Single-residue replacements in a nanobody modelled against a LIM zinc-binding domain-containing protein

The target is a LIM zinc-binding domain-containing protein from Nitrososphaerota, possibly a single domain of it.

Target sequence: MHIFGKKEIVNCAVCGKELGRYKYKPGEEWGIEGLLCSDCHIEKTKEFMLKKVEAPDICAICGKEITGDSNKPRWQWEMEQGDLLCKSCFEKKDTDYNKKTNFCAVCNGKLSMFYYHPKPAWHIEGNLCRNCWDSKNNNR

Starting nanobody sequence, numbered sequentially rather than by an antibody scheme: EVKLVESGGGLVQPGGSLRLSCAASGFTFEYNPSAWYRQTPGKQRDLVAGGNTRGDTDYGDSVKGRFTISRDNTKNTVYLQMNSLKPEDTAVYYCTANIEFRDPPSYSMHSWGQGTQVTVSS

In silico complex, binder last:
């Protein structure tokens, strides 16, 4: 007596049709348990590809959905590749960066082509002119 | 001493291409970010393309899809490939770098080349 090769009946998780030899796994993000027939797999592939194209962008700084135009970070900011920003976060980051690179954090004087980095122990955000750096360093 | 030297500018017809080069001495582009800016007479300098050491790039809106910044670390040179050139691209193009020095005191230097002229005649 020989029992191997017995058929297991599996039905399409979408349409209920009995599956033949070819059974298709759903995509990982489809939320469908079980196996699909060819036609339903094709239809769900089209459906979820369209949903993926319509997915909202998320701001990398504030974490909120971007409802207007998405803004790519400037290369100087060295954020993660593919990050997108909402308009307000982009503008704030841009303003803060320009302030830090153009004005001394201590005297608010305009920085030259050279600008100095505070020591971590000074707890100063931004950059310094040479005079303010030297003064801070001498003031132990 | 830090030095940036641009080359590759010239006269070209609309729709043409040019490749600008920026050779550096006194530092390496491998460890320091760089950019291309351009300036037309009577106007402010505009970002054309920027590249950081991580490979991230940024482009001015008017040049996206037409210009490409790249780097050859063996030649210590940054390039700007300019395709589909338009009369509006006529300007002096400047290579820049932001160079970090970690000797005490730690500081940054923003350096500019002398520029190279690009002219796109209609």
């Amino acid at each position: 007596m020989h029992i191997f090769g017995k058929k297991e009946i599996v039905n399409c998780a979408v349409c209920g049709k009995e599956l033949g030899r070819y059974k298709y796994k759903p995509g990982e993000e489809w939320g469908i348990e079980g196996l699909l027939c060819s036609d339903c797999h094709i239809e769900k592939t089209k459906e979820f590809m369209l949903k993926k194209v319509e997915a909202p962008d998320i701001c990398a700084i504030c974490g909120k959905e971007i409802t207007g135009d998405s803004n790519k970070p400037r290369w100087q900011w060295e954020m993660e590749q593919g990050d997108l920003l909402c308009k307000s976060c982009f503008e704030k980051k841009d303003t803060d960066y320009n302030k830090k690179t153009n004005f001394c954090a201590v005297c608010n004087g305009k920085l030259s082509m050279f600008y100095y980095h505070p020591k971590p122990a000074w707890h100063i955000e931004g950059n310094l002119c040479r005079n303010c750096w030297d003064s801070k360093n001498n003031n132990r | 001493e830090v030095k940036l030297v641009e080359s590759g500018g010239g006269l070209v017809q609309p729709g043409g291409s040019l490749r600008l080069s920026c050779a550096a001495s006194g530092f390496t582009f491998e460890y320091n970010p760089s950019a291309w800016y351009r300036q037309t007479p009577g106007k402010q300098r505009d970002l054309v393309a920027g590249g950081n050491t991580r490979g991230d790039t940024d482009y001015g809106d008017s040049v996206k899809g037409r210009f490409t910044i790249s780097r050859d670390n063996t030649k210590n040179t940054v390039y700007l490939q300019m395709n589909s050139l338009k009369p509006e691209d006529t300007a002096v193009y400047y290579c820049t770098a932001n160079i970090e020095f970690r000797d005490p005191p730690s500081y940054s230097m923003h350096s500019w080349g002398q520029g190279t002229q690009v002219t796109v005649s209609s």

Binding has not been measured, and all structures and effects described here are computed predictions.

Step 1, Y107W in the nanobody's CDR3, decreases predicted affinity relative to the starting design, which remains the parent (the best design so far). Y107 lies against target F114 and Y116. The variant cannot be placed reliably on the target, so its contacts are unknown, but the larger indole may fit this aromatic patch poorly.

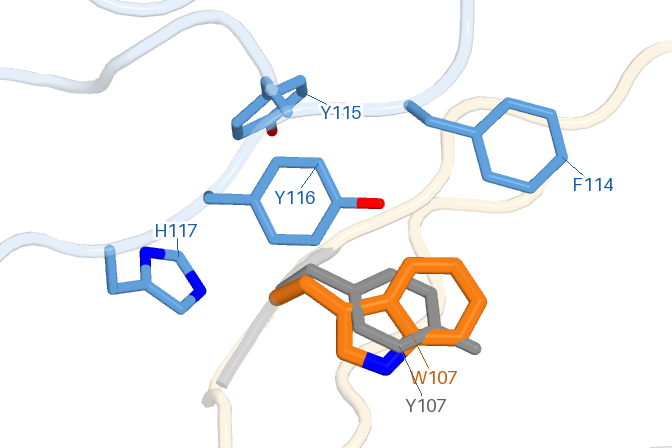
Y107W, with the old side chain in gray, the new one in orange and target F114, Y115, Y116 and H117 in blue. Only one of the repeated predictions is pictured each time, with dashes for its possible hydrogen bonds; the text counts only contacts that most of the models share.

In step 2, the CDR3 replacement P105M is predicted to be severely damaging. The proline rests against target Y116 and W133, whereas the methionine variant has no dependable binding geometry. Proline probably both restrains the loop and offers the aromatic rings a compact surface, which a flexible chain would not reproduce.

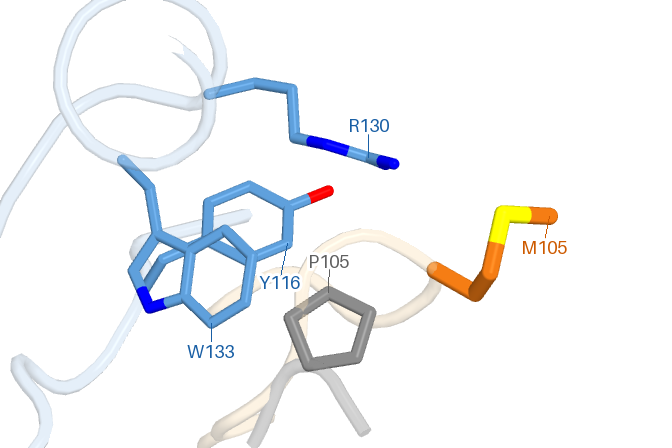
P105M overlaid on the parent's pose, with target Y116, R130 and W133.

Step 3 introduces S108D in CDR3, and predicted affinity decreases sharply. S108 lies against target Y115, pairs with its backbone and hydrogen bonds to target H117. The variant's position is uncertain. One plausible cause is the cost of stripping water from a carboxylate where the chains run so close together.

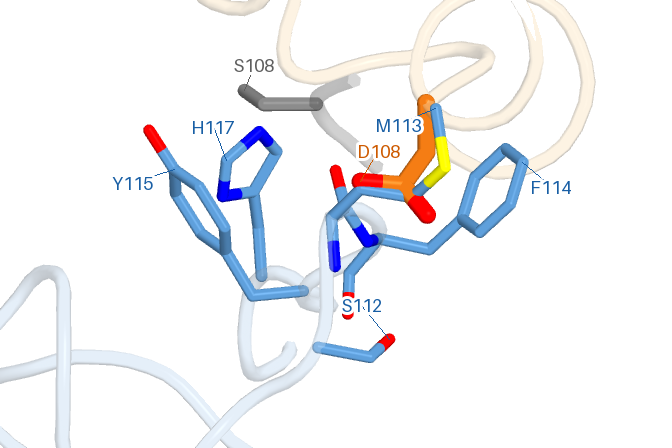
S108D overlaid on the parent's pose, with target S112 to Y115 and H117.

Y107P, in step 4, is predicted to be highly damaging and yields no well-defined complex. Proline removes the ring that covers target F114 and Y116. It may also distort the backbone between binder S106 and S108, both of which hydrogen bond to the target's main chain.

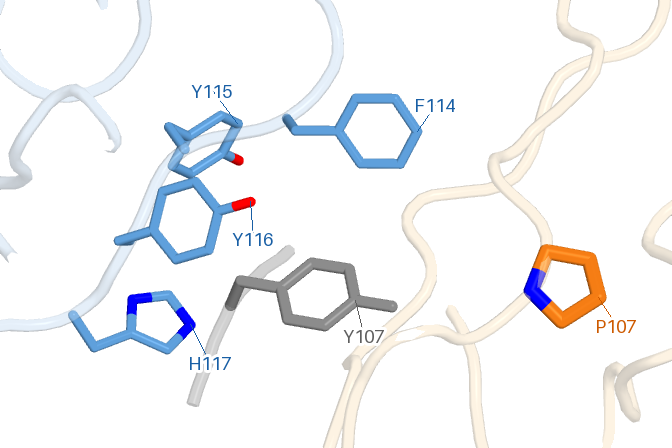
Y107P overlaid on the parent's pose, with target F114 to H117.

Step 5, H110F in CDR3, leaves predicted affinity essentially unchanged and is not carried forward. Phenylalanine keeps the histidine's main-chain hydrogen bond with target M113, an interaction that requires no particular side chain. Elsewhere, binder N52 gains packing against target W75 without evident benefit.

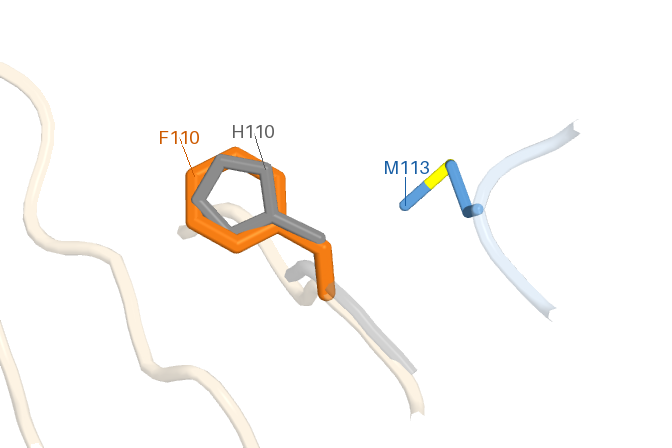
H110F beside target M113.

In step 6, S108T is predicted to be advantageous, and the variant becomes the parent. Threonine preserves the backbone pairing and packing with target Y115 and the hydrogen bond to target H117, while binder S106 gains a further hydrogen bond to that histidine. Being β-branched, threonine favors extended backbones, so it may steady this segment while still supplying a hydroxyl.

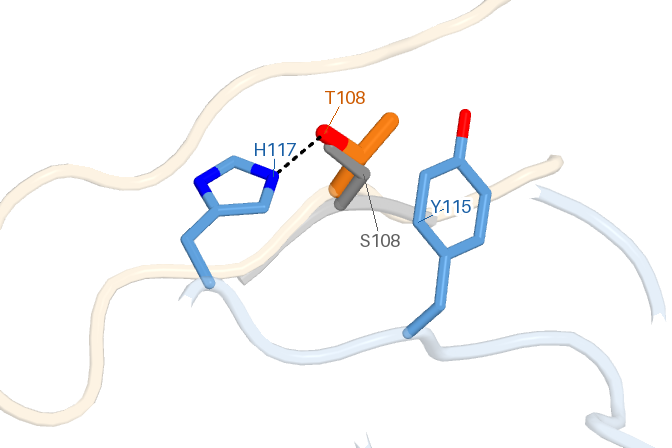
S108T beside target Y115 and H117.

With Y107T in step 7, predicted affinity decreases. Threonine touches target Y115 and Y116 but gives up the tyrosine's contact with target F114, and added packing of binder N52 against target E78 does not compensate. Together with the tryptophan and proline variants, this suggests that the site suits a single aromatic ring.

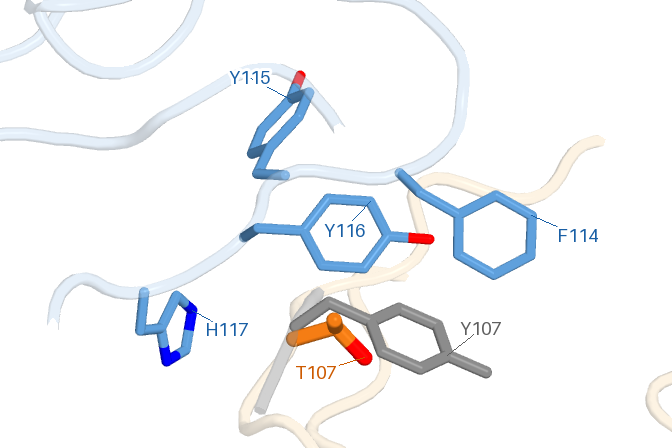
Y107T beside target F114 to H117.

Step 8, G50D in CDR2, is predicted to be damaging. Glycine only grazes target W75, whereas aspartate lies against it, hydrogen bonds to target W75 and Q76, and forms a salt bridge with target R74. Binder D56 also comes against the tryptophan. However, binder A35 loses its packing there, binder N52 loses its hydrogen bond to the tryptophan's backbone, and binder S106 loses its side-chain bond to target H117. The new polar contacts apparently do not repay the disturbance.

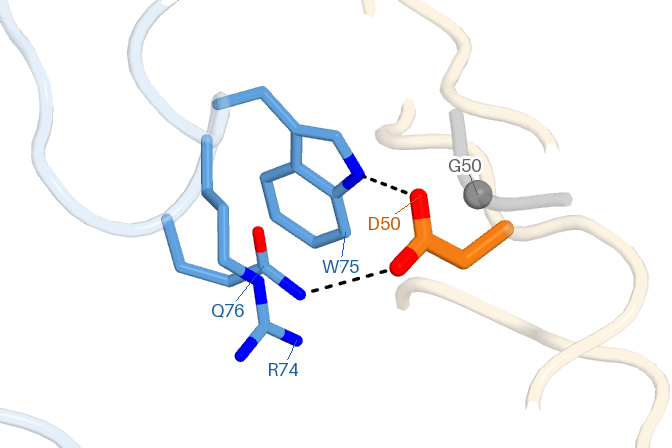
G50D beside target R74, W75 and Q76.

Step 9 makes the CDR3 replacement S106G, and predicted affinity decreases greatly. Serine engages target H117 through backbone pairing, a side-chain hydrogen bond and packing. The variant has no trustworthy placement to compare, although glycine's flexibility may loosen a segment on which this particular parent depends.

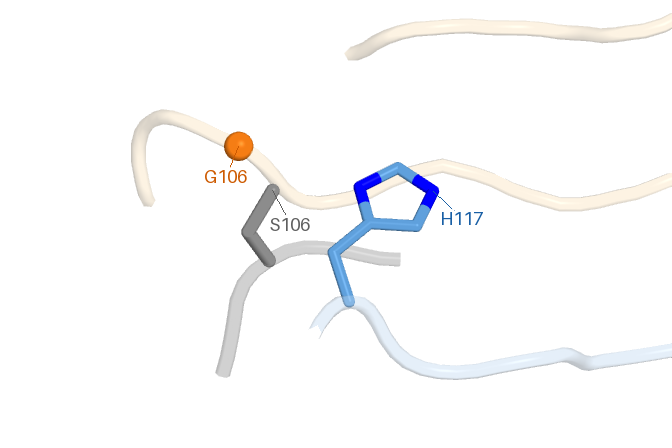
S106G overlaid on the parent's pose, with target H117.

G50I, in step 10, is predicted to be strongly damaging. The glycine's marginal contact with target W75 gives way to a complex that cannot be modelled with confidence. Since charged and hydrophobic replacements both fare badly, position 50 probably needs to leave room for the tryptophan.

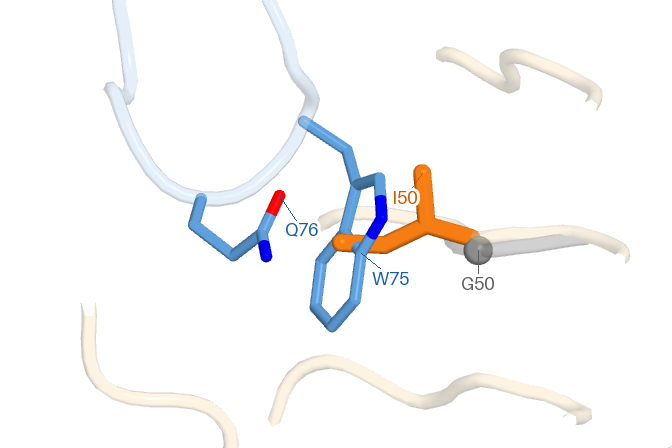
G50I overlaid on the parent's pose, with target W75 and Q76.

In step 11, S106R is predicted to be tolerated, and the parent is retained. Arginine lacks the serine's side-chain hydrogen bond to target H117 but keeps the backbone pairing and packing, suggesting that the hydroxyl is dispensable. Target W75 meanwhile exchanges contact with binder P33 for contact with binder L47.

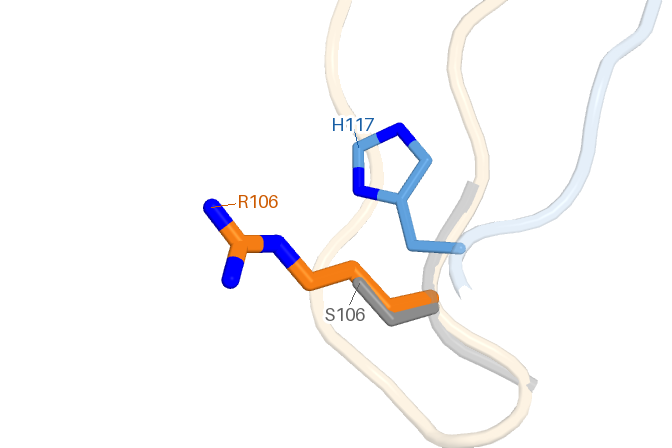
S106R beside target H117.

Step 12, R54F in CDR2, decreases predicted affinity. Arginine forms a salt bridge with target E80 and a hydrogen bond to the backbone of target M79, while phenylalanine merely leans on target E78. This acidic loop appears better served by a positively charged hydrogen-bond donor than by a nonpolar ring.

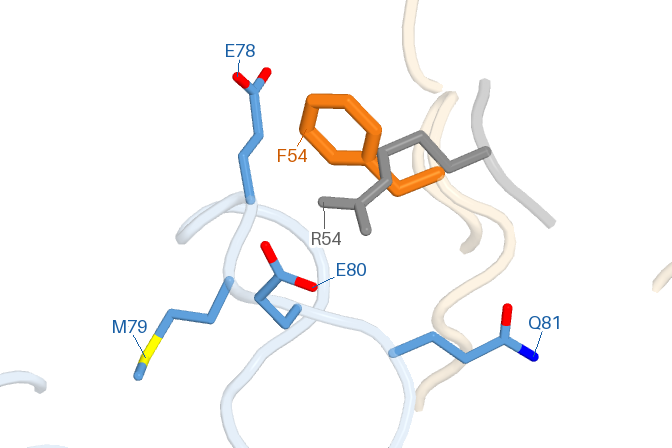
R54F beside target E78, M79, E80 and Q81.

After S106V in step 13, predicted affinity is about the same, and serine is kept. Valine cannot hydrogen bond through its side chain, but it still lies against target H117 and pairs with its backbone, which seems sufficient. Binder E100 also gains contact with that histidine.

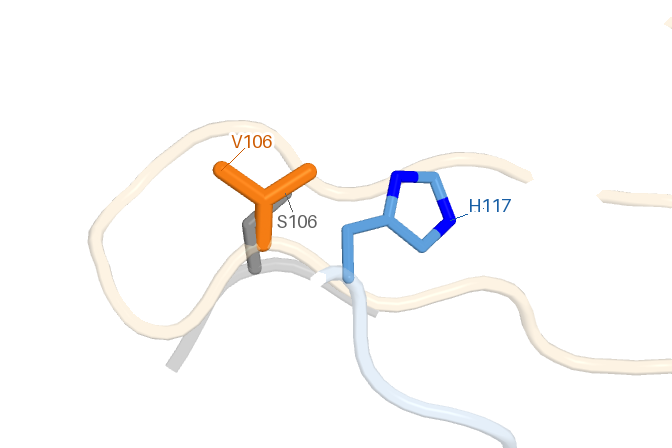
S106V beside target H117.

S106Q, in step 14, is predicted to be tolerated but is not adopted. Glutamine again keeps the backbone bond and packing with target H117 without the side-chain hydrogen bond. The similar results for charged, branched and polar residues imply that position 106 works mainly through its backbone.

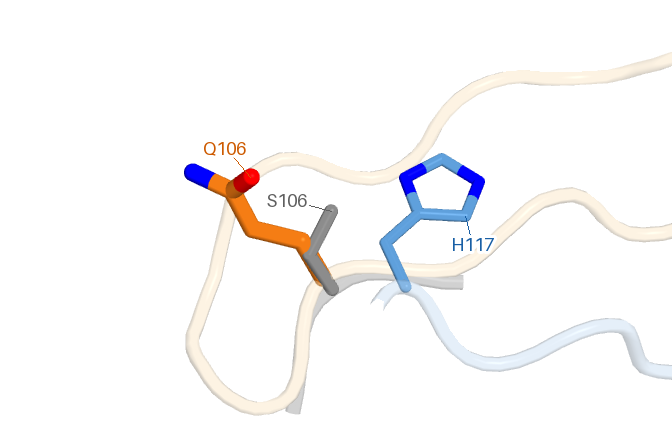
S106Q beside target H117.

Step 15 introduces D56G in CDR2, and predicted affinity increases greatly, making this variant the parent. Aspartate only skims target W75, M79 and Q81, and glycine retains just a faint contact with Q81. The larger changes lie elsewhere: binder framework residue Y37 now packs against and hydrogen bonds to target W75, and binder P33 reaches target E78, although binder N52 loses its bond to the W75 backbone. Removing a negative charge near an acidic loop, or giving CDR2 more backbone freedom, may let the nanobody seat better. This replacement cannot distinguish the two explanations.

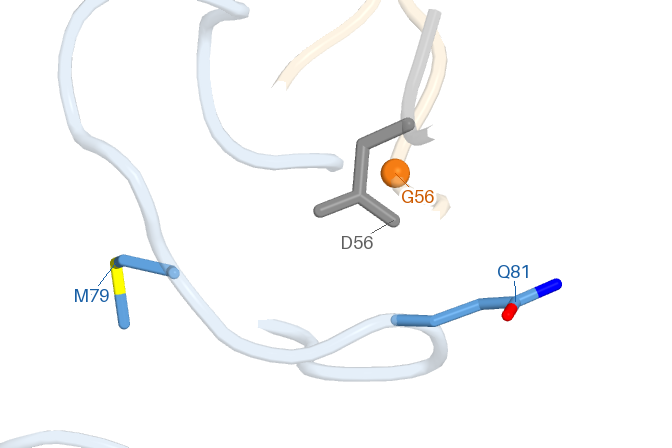
D56G beside target M79 and Q81.

In step 16, H110K is predicted to be advantageous and is carried forward. In the parent, histidine pairs with the backbone of target M113 and lies against target M113 and Y115. Lysine gives up the M113 packing, keeps the other contacts and adds a hydrogen bond to the backbone of target S112. Its long chain probably allows it to lie along the tyrosine while delivering an amine to a carbonyl, which phenylalanine could not do.

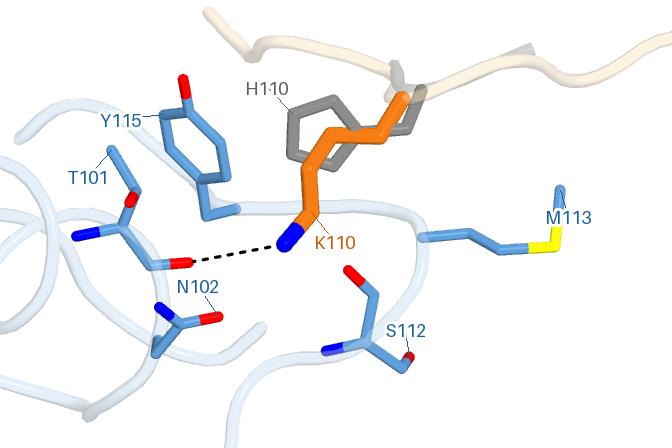
H110K beside target T101, N102, S112, M113 and Y115.

With T108Y in step 17, predicted affinity decreases. Tyrosine maintains the contacts with target Y115 but replaces the hydrogen bond to target H117 with packing. Binder E100 loses contact with that histidine, binder S106 loses its side-chain bond to it, and binder D58 parts from target R74. The bulky ring appears to disturb a site that suits a small hydroxyl-bearing residue.

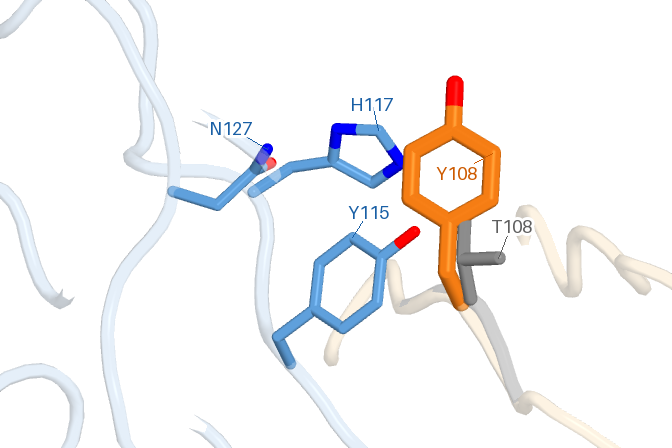
T108Y beside target Y115, H117 and N127.

Step 18 applies S106G to the current parent, where it is predicted to be tolerated but is not adopted. Glycine keeps the backbone pairing with target H117 and loses the side-chain contacts, and binder K110 loses its bond to target S112. The contrast with step 9 suggests that an interface containing G56 and K110 can absorb extra flexibility here, although neither residue can be credited alone.

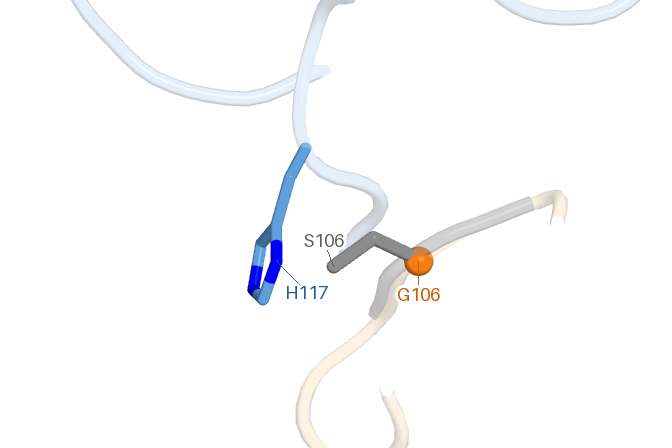
S106G beside target H117.

The best design of the series is that of step 16, which carries D56G, S108T and H110K. Its predicted affinity is far above that of the starting design, and its interface is modelled with confidence.

Final nanobody sequence: EVKLVESGGGLVQPGGSLRLSCAASGFTFEYNPSAWYRQTPGKQRDLVAGGNTRGGTDYGDSVKGRFTISRDNTKNTVYLQMNSLKPEDTAVYYCTANIEFRDPPSYTMKSWGQGTQVTVSS

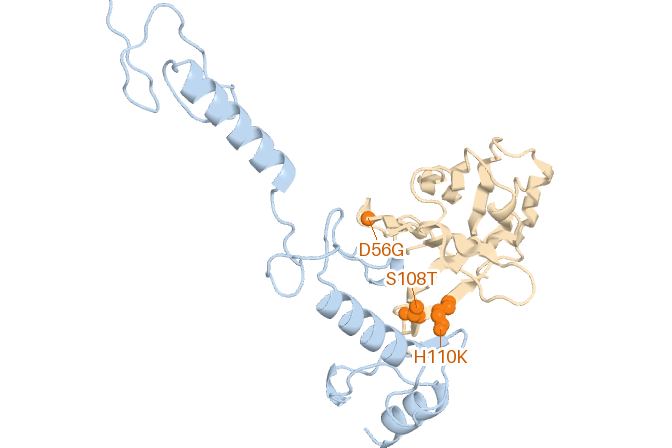
The final complex, with the target in pale blue, the nanobody in pale orange and the side chains that differ from the start as orange spheres.

The predictions favor a binder that engages two regions of this target. Along target S112 to H117, they favor an extended CDR3 whose backbone pairs with the target at binder positions 106, 108 and 110. The preferred side chains are proline at 105 against target Y116 and W133, tyrosine at 107 against target F114 and Y116, threonine at 108 bonding to target H117, and lysine at 110 reaching target S112. Binder M109 adds contact with target F114, and position 106 accepts varied side chains.

Around target W75 and the adjoining acidic loop, the predictions favor glycine at binder positions 50 and 56 and arginine at 54, paired with target E80. Binder P33, A35, Y37, D58, T96 and N98 surround the tryptophan, although their preferences are untested. The models argue against filling the space at position 50, placing aspartate at 56 or 108, putting an aromatic ring at 54 or 108, and replacing binder P105 or Y107. Glycine at 106 appears acceptable only when the rest of the interface is well supported.